The target is the hydrogenase maturation peptidase HycI from Candidatus Thermoplasmatota: METLILCIGNREGDDGIGPYIAERFKNEPVQIPVIDCGTTPENYTGVIKRQRPKKLILIDAAEMNLSAGEIRIIPKEKIGTMHLSTHGIPLSVFIQYMEKEIPTIILIGIQPETMQGELSDAVKKSGEELIRLLQKKKIKQIPVF

The starting design is a 70-residue minibinder: GNKDKREFILDLIRKGLIKKEDKPLYIEEIRENLKKGTKEERKEYLDEMEKAVEDDEPFRELVKELKRKL

The predicted pose of the binder on its target:
Amino acid sequence: METLILCIGNREGDDGIGPYIAERFKNEPVQIPVIDCGTTPENYTGVIKRQRPKKLILIDAAEMNLSAGEIRIIPKEKIGTMHLSTHGIPLSVFIQYMEKEIPTIILIGIQPETMQGELSDAVKKSGEELIRLLQKKKIKQIPVF
Amino acid sequence: GNKDKREFILDLIRKGLIKKEDKPLYIEEIRENLKKGTKEERKEYLDEMEKAVEDDEPFRELVKELKRKL
């Protein structure tokens, strides 16, 4: 397996961008394996290890102090100080654990506009753009945070 | 699933990767996780955890409590 995508978040406001992207990938003609983790990616560590992806891509809403819908690759040294969508066990701990098994782990953050109500138009459109970039294998075009 | 989270937490304990301030969080995660599974599965997990937490007081006390409740 070349790439596995983990979508992270809760269906509340723009925290739902991860679940939205996971659902959209099911309907795309180019299939990239995707797991909708909700807020607990650690529930899927065994599934991930058995699939042995060369690249693990995590997608989450991330407070980065940017304009709504901005997309960034988040360096691992910044993850521990960030507000992310995981409940309970921090995403940084999950990534540190999985780095022992997976050669390449990439966290992609999308700047939320609102954490309440429905998914905002700005963030939804950014999710659509990210899906396009993933399918075309152009994630290197995403700026680093 | 349930077994993946158990192995994840157990490995963190074995490697001493849980910060003191985070231990209450993991105690709650263990309690919630052990509401699931058969009695034999829960006992097996607790036996493995008991070996891993030998010198870690908060987790050692948790394991004693949970084994009494099996």

The site on the target has two helical stretches, Glu42 to Lys49 and Val93 to Lys100, and a loop running from His87 to Pro90. Target Ile89, Val93, Phe94 and Tyr97 offer a hydrophobic surface, with polar and charged groups around it. The binder faces this site with its first helix and part of its second.

Nothing here is measured in a laboratory: both the structures and the effect of each change are computed predictions. Each candidate alters the running best binder, initially the starting design.

What happens if we change Leu17 to Met, in the loop after the binder's first helix?

Result: Predicted binding is improved, and Met17 is carried forward. Leucine only grazes target Lys100, whereas methionine rests against Gln96, Tyr97 and Lys100. Its longer, unbranched side chain probably reaches this helix more easily. Binder Phe8 also gains contact with target Thr45, and binder Lys15 no longer holds its charge close to that of target Lys100.

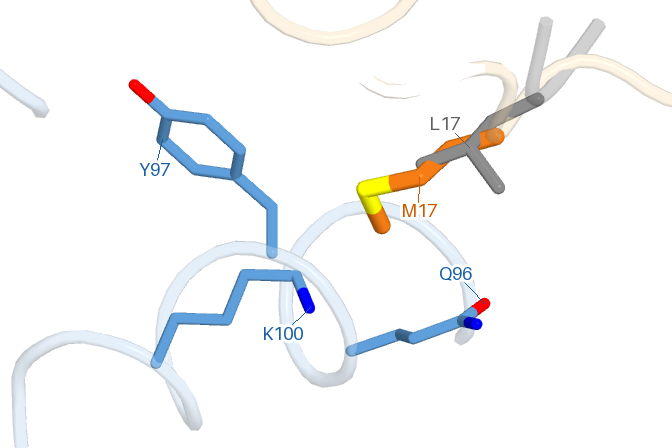
Leu17 to Met, with the old side chain gray, the new one orange, and target Gln96, Tyr97 and Lys100 blue. Throughout, dashed lines are the polar contacts of just the one model drawn; the text follows the consensus of the predictions, so the two can differ.

Does it matter if we remove a charge from the first helix, with Asp4 to Asn?

Result: Predicted binding is reduced. Asp4 touches target Asn43, hydrogen bonds to the backbone of Gly46, and uses its own backbone to bond with Thr45. The variant cannot be placed reliably, but a reasonable inference is that a charged carboxylate suits the target backbone better than a neutral amide of similar size.

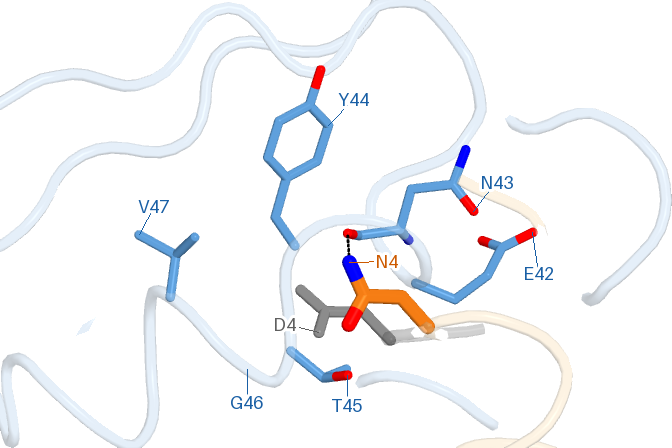
Asp4 to Asn, beside target residues Glu42 through Val47.

What about Gly1 to His, at the binder's amino terminus?

Result: Predicted binding is essentially unchanged, so glycine stays. A hydrogen bond between the backbones of Gly1 and target Asn43 gives way to a glancing contact from histidine, suggesting that this bond contributes little.

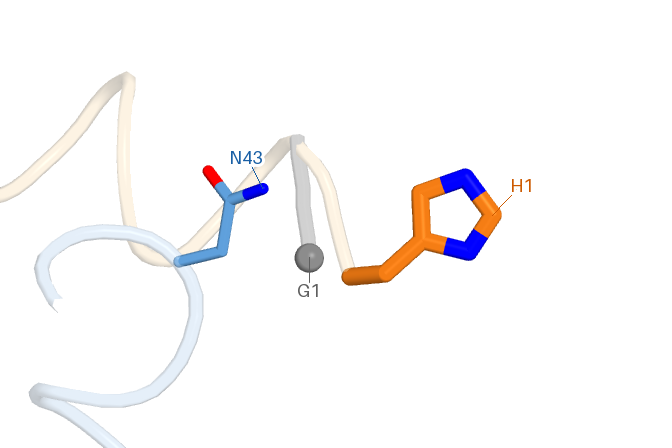
Gly1 to His, near target Asn43.

How does the first helix respond to Phe8 to Lys together with Leu12 to Phe?

Result: Predicted binding is greatly reduced, and no dependable binding arrangement emerges. In the running best, Phe8 sits among target Glu42, Thr45, Ile89, Phe94 and Tyr97, while Leu12 meets Val93 and Tyr97. Burying a lysine there is probably costly, and a ring at position 12 may crowd its neighbours, but the effects cannot be separated.

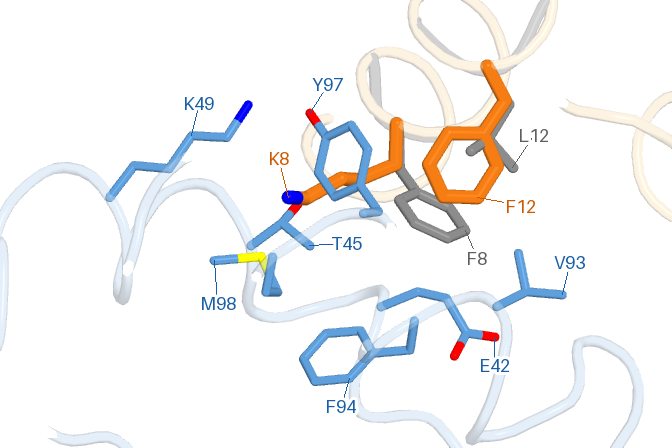
Phe8 to Lys and Leu12 to Phe, overlaid on the earlier pose near target Val93, Phe94 and Tyr97.

What would you expect from Phe8 to Arg with Met17 to Lys?

Result: There is a large reduction in predicted binding, and the binder's position becomes uncertain. Both original side chains lie against target Tyr97. Arginine would bring charge into a largely hydrophobic patch, and the new lysine could be repelled by target Lys100.

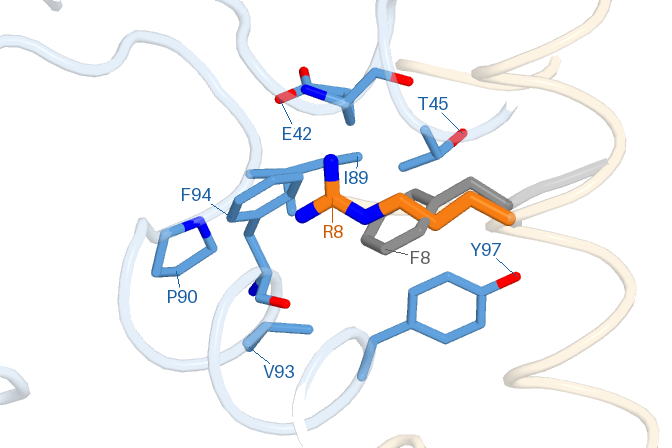
Phe8 to Arg, overlaid on the earlier pose among target Ile89, Phe94 and Tyr97.

Suppose we combine Lys5 to Phe, Asp11 to Glu and Met17 to Lys. What follows?

Result: Predicted binding is sharply reduced. In the running best, the first helix forms salt bridges from Lys5 to target Glu42 and from Asp11 to target Lys49, and Asp11 also hydrogen bonds to target Tyr97. Phenylalanine cannot form a salt bridge, glutamate lengthens the acid's reach, and lysine puts charge where methionine packs. Any of these might contribute, though the new contacts are unknown.

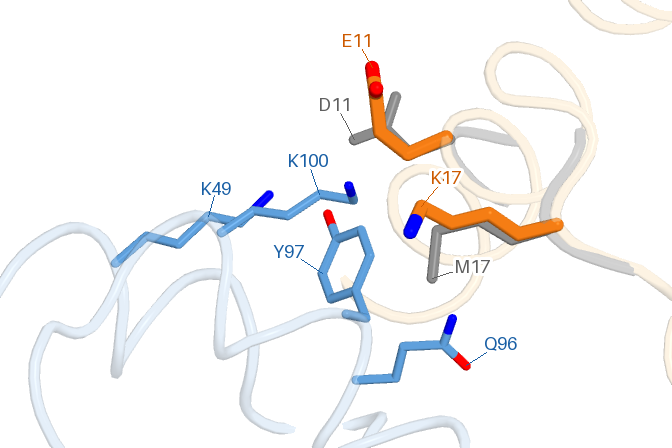
Met17 to Lys and Asp11 to Glu, superimposed on the earlier pose with target Lys49, Tyr97 and Lys100.

How does a candidate fare with Lys15 to Tyr in the first helix and Leu25 to Ile in the second?

Result: Predicted binding is improved, and both changes join the running best. The partners stay the same: target Lys100 for position 15 and target Gly88 for position 25. A neutral ring may be a better neighbour for lysine, or isoleucine may fit the loop more closely, but the contacts do not tell us which change helps.

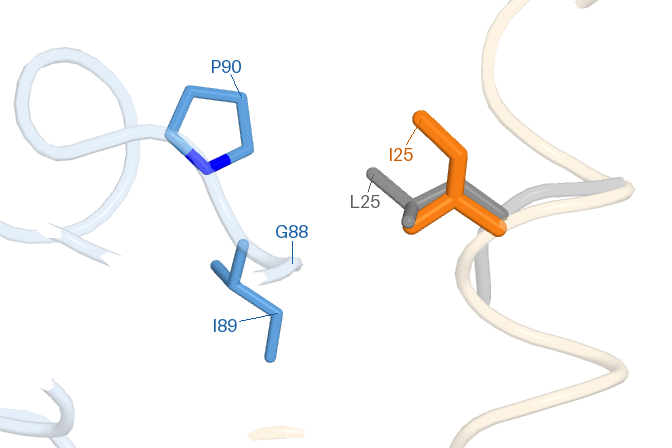
Leu25 to Ile, beside target Gly88, Ile89 and Pro90.

Where do Asp4 to Val and Met17 to Ser take us?

Result: Predicted binding is strongly reduced, with no trustworthy placement of the binder. Valine's side chain cannot reproduce the aspartate's hydrogen bond to target Gly46, and serine is probably too short to cover target Gln96 and Tyr97 as methionine does.

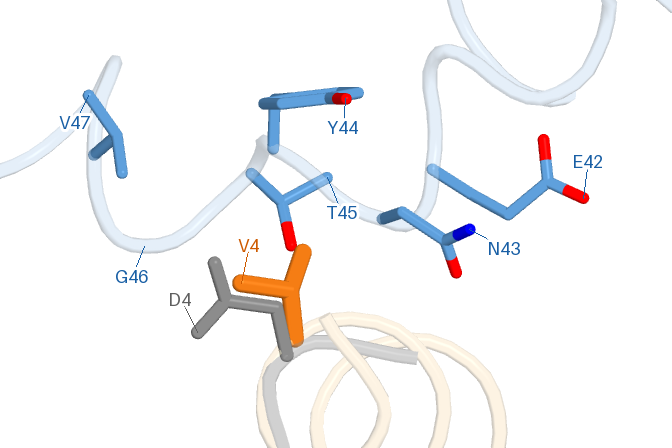
Asp4 to Val, overlaid on the earlier pose beside target Glu42 through Val47.

And if we pair Asp4 to Thr with Phe8 to Arg?

Result: Predicted binding is again greatly reduced. Threonine can hydrogen bond, but lacks the charge that aspartate presents to the target backbone, while arginine replaces the ring lying against target Ile89 and Phe94. The complex is too uncertain to show which matters more.

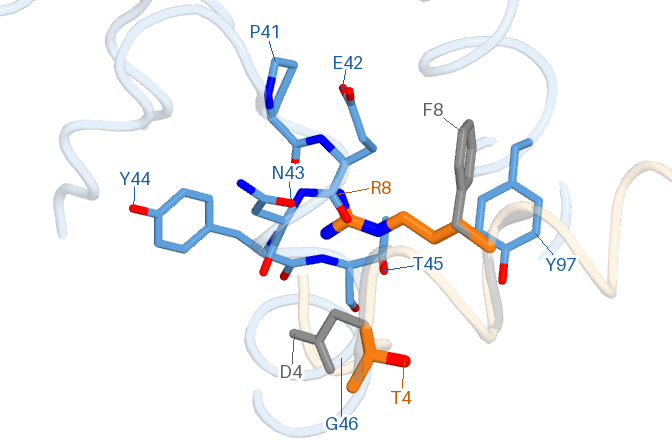
Phe8 to Arg and Asp4 to Thr, set on the earlier pose with target Glu42, Thr45, Gly46 and Tyr97.

What comes of Lys5 to Tyr, Asp11 to Glu and Met17 to Lys?

Result: This candidate has much reduced predicted binding and no settled position on the target. Tyrosine, like phenylalanine, cannot keep the salt bridge to target Glu42. However, both candidates with a ring at position 5 share the other two changes, so we cannot single out the loss of Lys5.

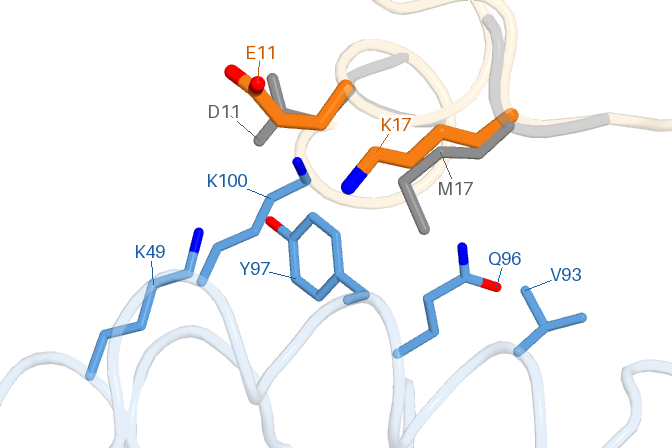
Met17 to Lys and Asp11 to Glu, overlaid on the earlier pose near target Lys49, Gln96, Tyr97 and Lys100.

What if each side chain keeps its chemical class, with Asp4 to Glu and Phe8 to Val?

Result: Predicted binding is reduced by a wide margin. The modelled arrangement is unreliable, but size offers a plausible explanation. Glutamate may overshoot the backbone of target Gly46, and valine would fill less of the space beside target Phe94.

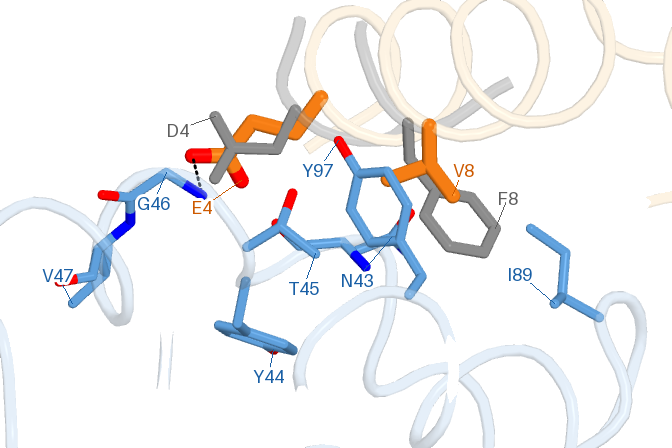
Asp4 to Glu and Phe8 to Val, with target Thr45, Gly46, Ile89 and Tyr97.

How does a charge reversal in the second helix, Glu29 to Arg, play out?

Result: Predicted binding is greatly reduced. Arginine keeps the contact with target Ile89 and adds a hydrogen bond to the backbone of His87. Elsewhere, though, binder Lys5 shifts to target Asn43 and loses its salt bridge with Glu42, and binder Asp4 loses its bond to target Thr45. The local gain seems to be outweighed by disruption along the first helix.

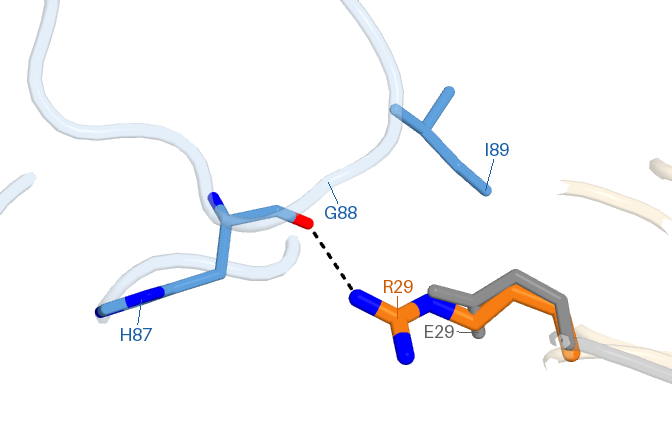
Glu29 to Arg, beside target His87, Gly88 and Ile89.

Does Arg6 to Phe, in the first helix, make a difference?

Result: Predicted binding is about the same, and Arg6 is retained. Neither side chain has a lasting contact with the target. Binder Asp4 picks up a hydrogen bond to the backbone of target Val47, with no evident benefit.

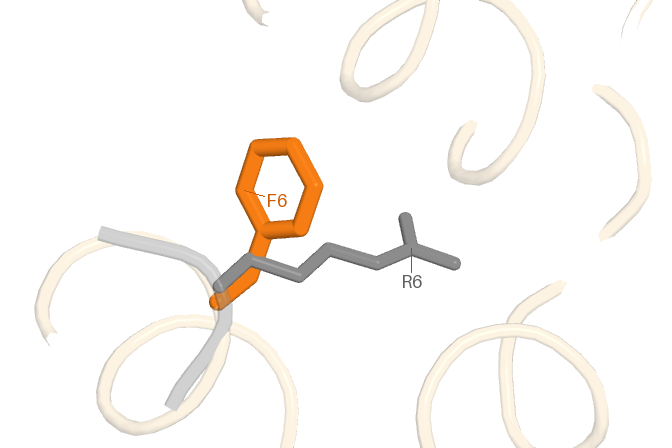
Arg6 to Phe, with no target residue near enough to draw.

What do Gly1 to Leu, Glu7 to Gln and Glu54 to Lys do together?

Result: Predicted binding is greatly improved, and all three are carried forward. Position 1 gives up its backbone bond to target Asn43, position 7 in the first helix still only brushes target Tyr97, and loop position 54 makes no consistent contact in either form. Meanwhile, binder Asn2 settles against target Asn43, and binder Asp4 gains packing with target Gly46 and a bond to the backbone of Val47. Binder Asp11 loses its salt bridge to target Lys49.

Better seating of the amino terminus or a more positive overall charge might help, but the contacts do not clearly explain so large a gain.

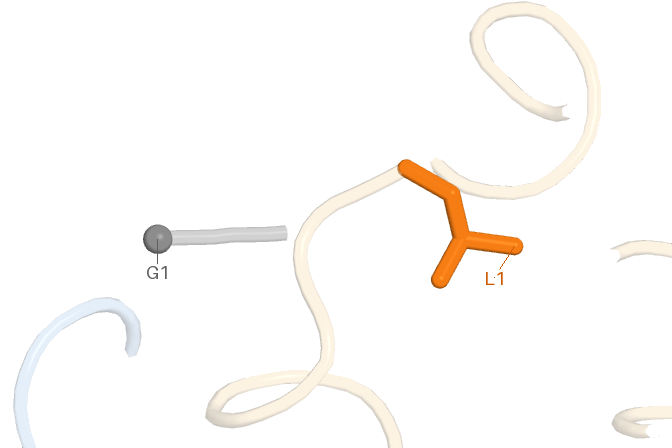
Gly1 to Leu, with the old binder overlaid on the new pose and no target residue close enough to show.

What does Phe8 to Val do on its own?

Result: Predicted binding is sharply reduced. Valine still touches target Thr45, Ile89 and Tyr97, but no longer reaches Glu42 or Phe94. Binder Asp4 also loses its bonds to target Thr45 and Val47 and its packing against Gly46. The ring apparently both fills this patch and helps hold the preceding helical turn in place.

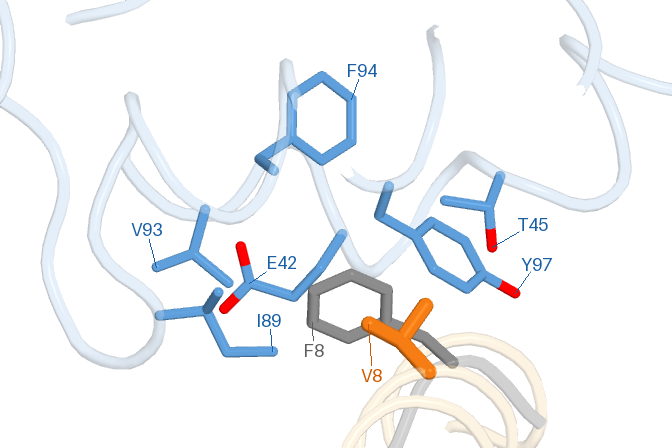
Phe8 to Val, among target Glu42, Thr45, Ile89, Phe94 and Tyr97.

What is the effect of Phe8 to Tyr, Ile25 to Ser and Tyr26 to Phe?

Result: A large reduction in predicted binding follows, leaving the binder's placement in doubt. A hydroxyl at position 8 may be hard to bury near target Phe94. In the second helix, serine offers less surface to target Gly88, and the ring beside target Ile89 loses its hydroxyl. None of these changes is tested alone.

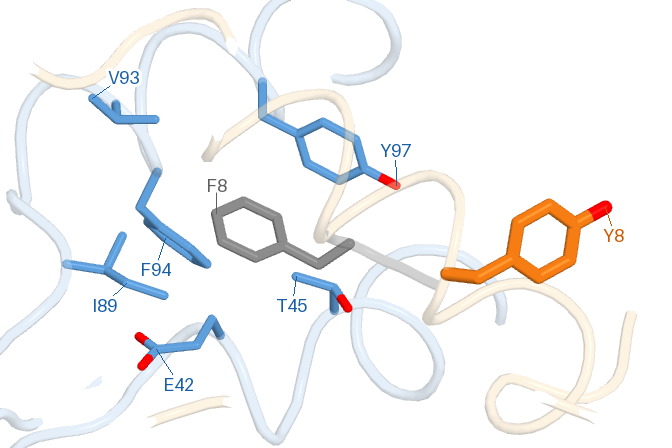
Phe8 to Tyr, superimposed on the earlier pose with target Thr45, Ile89, Phe94 and Tyr97.

How about Tyr26 to Thr by itself?

Result: Predicted binding is strongly reduced, and no reliable complex is obtained. Tyr26 leans on target Ile89, which a short threonine probably cannot cover. Threonine is also less favourable in a helix, so the binder's own structure may suffer.

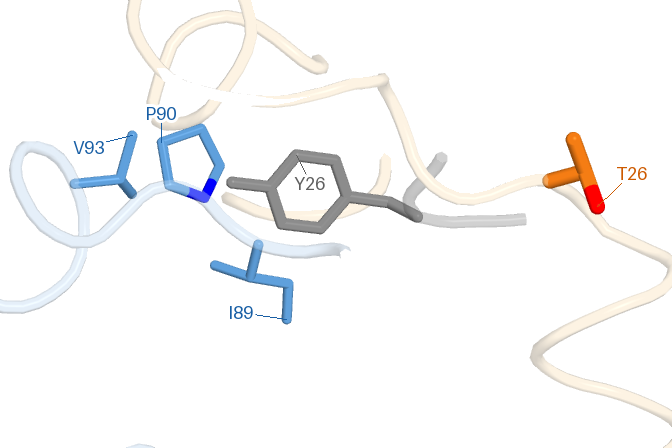
Tyr26 to Thr, overlaid on the earlier pose near target Ile89, Pro90 and Val93.

What happens with Asp4 to Ser, Lys5 to Asp and Met17 to Ile?

Result: Predicted binding is greatly reduced, and the new contacts cannot be established. Serine is unlikely to match the aspartate's bonds to target Gly46 and Val47. An acid at position 5 would face target Glu42 with the same charge, and branched isoleucine may fit poorly against target Gln96 and Tyr97.

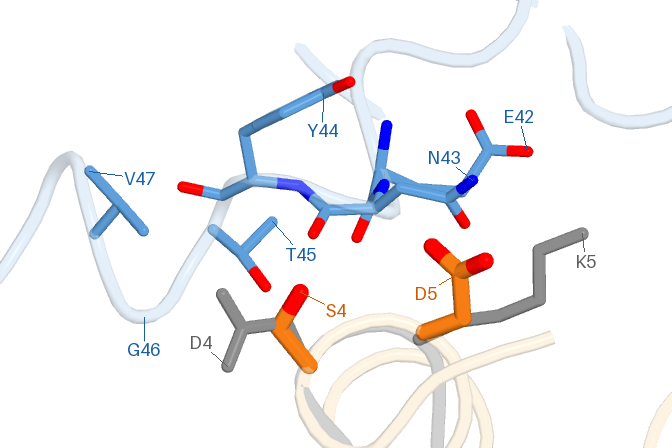
Asp4 to Ser and Lys5 to Asp, set on the earlier pose beside target Glu42 through Val47.

The best design overall carries Gly1 to Leu, Glu7 to Gln, Lys15 to Tyr, Leu17 to Met, Leu25 to Ile and Glu54 to Lys. Its interface is modelled with confidence, and its predicted binding is greatly improved over the start.

Its sequence is: LNKDKRQFILDLIRYGMIKKEDKPIYIEEIRENLKKGTKEERKEYLDEMEKAVKDDEPFRELVKELKRKL

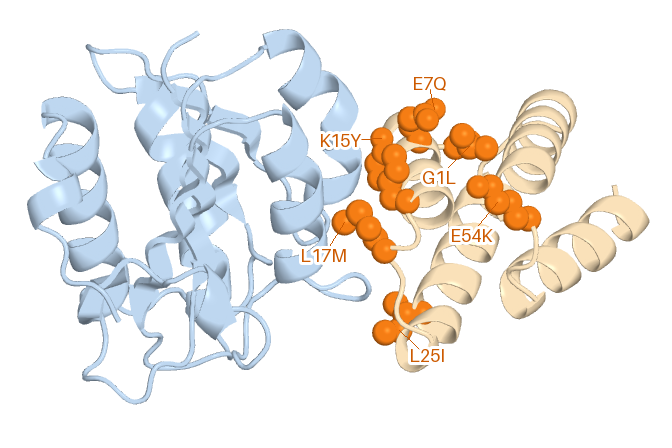
The final complex, with the target pale blue, the binder pale orange, and side chains that differ from the start as orange spheres.

So what does this target want from a binder? At the centre, the predictions favor phenylalanine at binder position 8, against target Ile89, Phe94 and Tyr97, and tyrosine at position 26, against Ile89. They also favor aspartate at position 4, bonding to the backbone of target Gly46 and Val47, and flexible methionine at position 17, along target Gln96 and Tyr97. Single changes support each of these preferences.

The evidence is less direct for binder Lys5 pairing with target Glu42, binder Asp11 and Leu12 meeting target Tyr97, binder Tyr15 beside target Lys100, and binder Ile25 on target Gly88, since these positions change only in combinations. Binder Leu1, Gln7 and Lys54 are favored as a group, despite little direct contact.

The predictions argue against shrinking the binder's rings at positions 8 and 26, neutralizing Asp4, or placing arginine at position 29. Positive charge at position 8 or 17 also looks best avoided, although it appears only alongside other changes.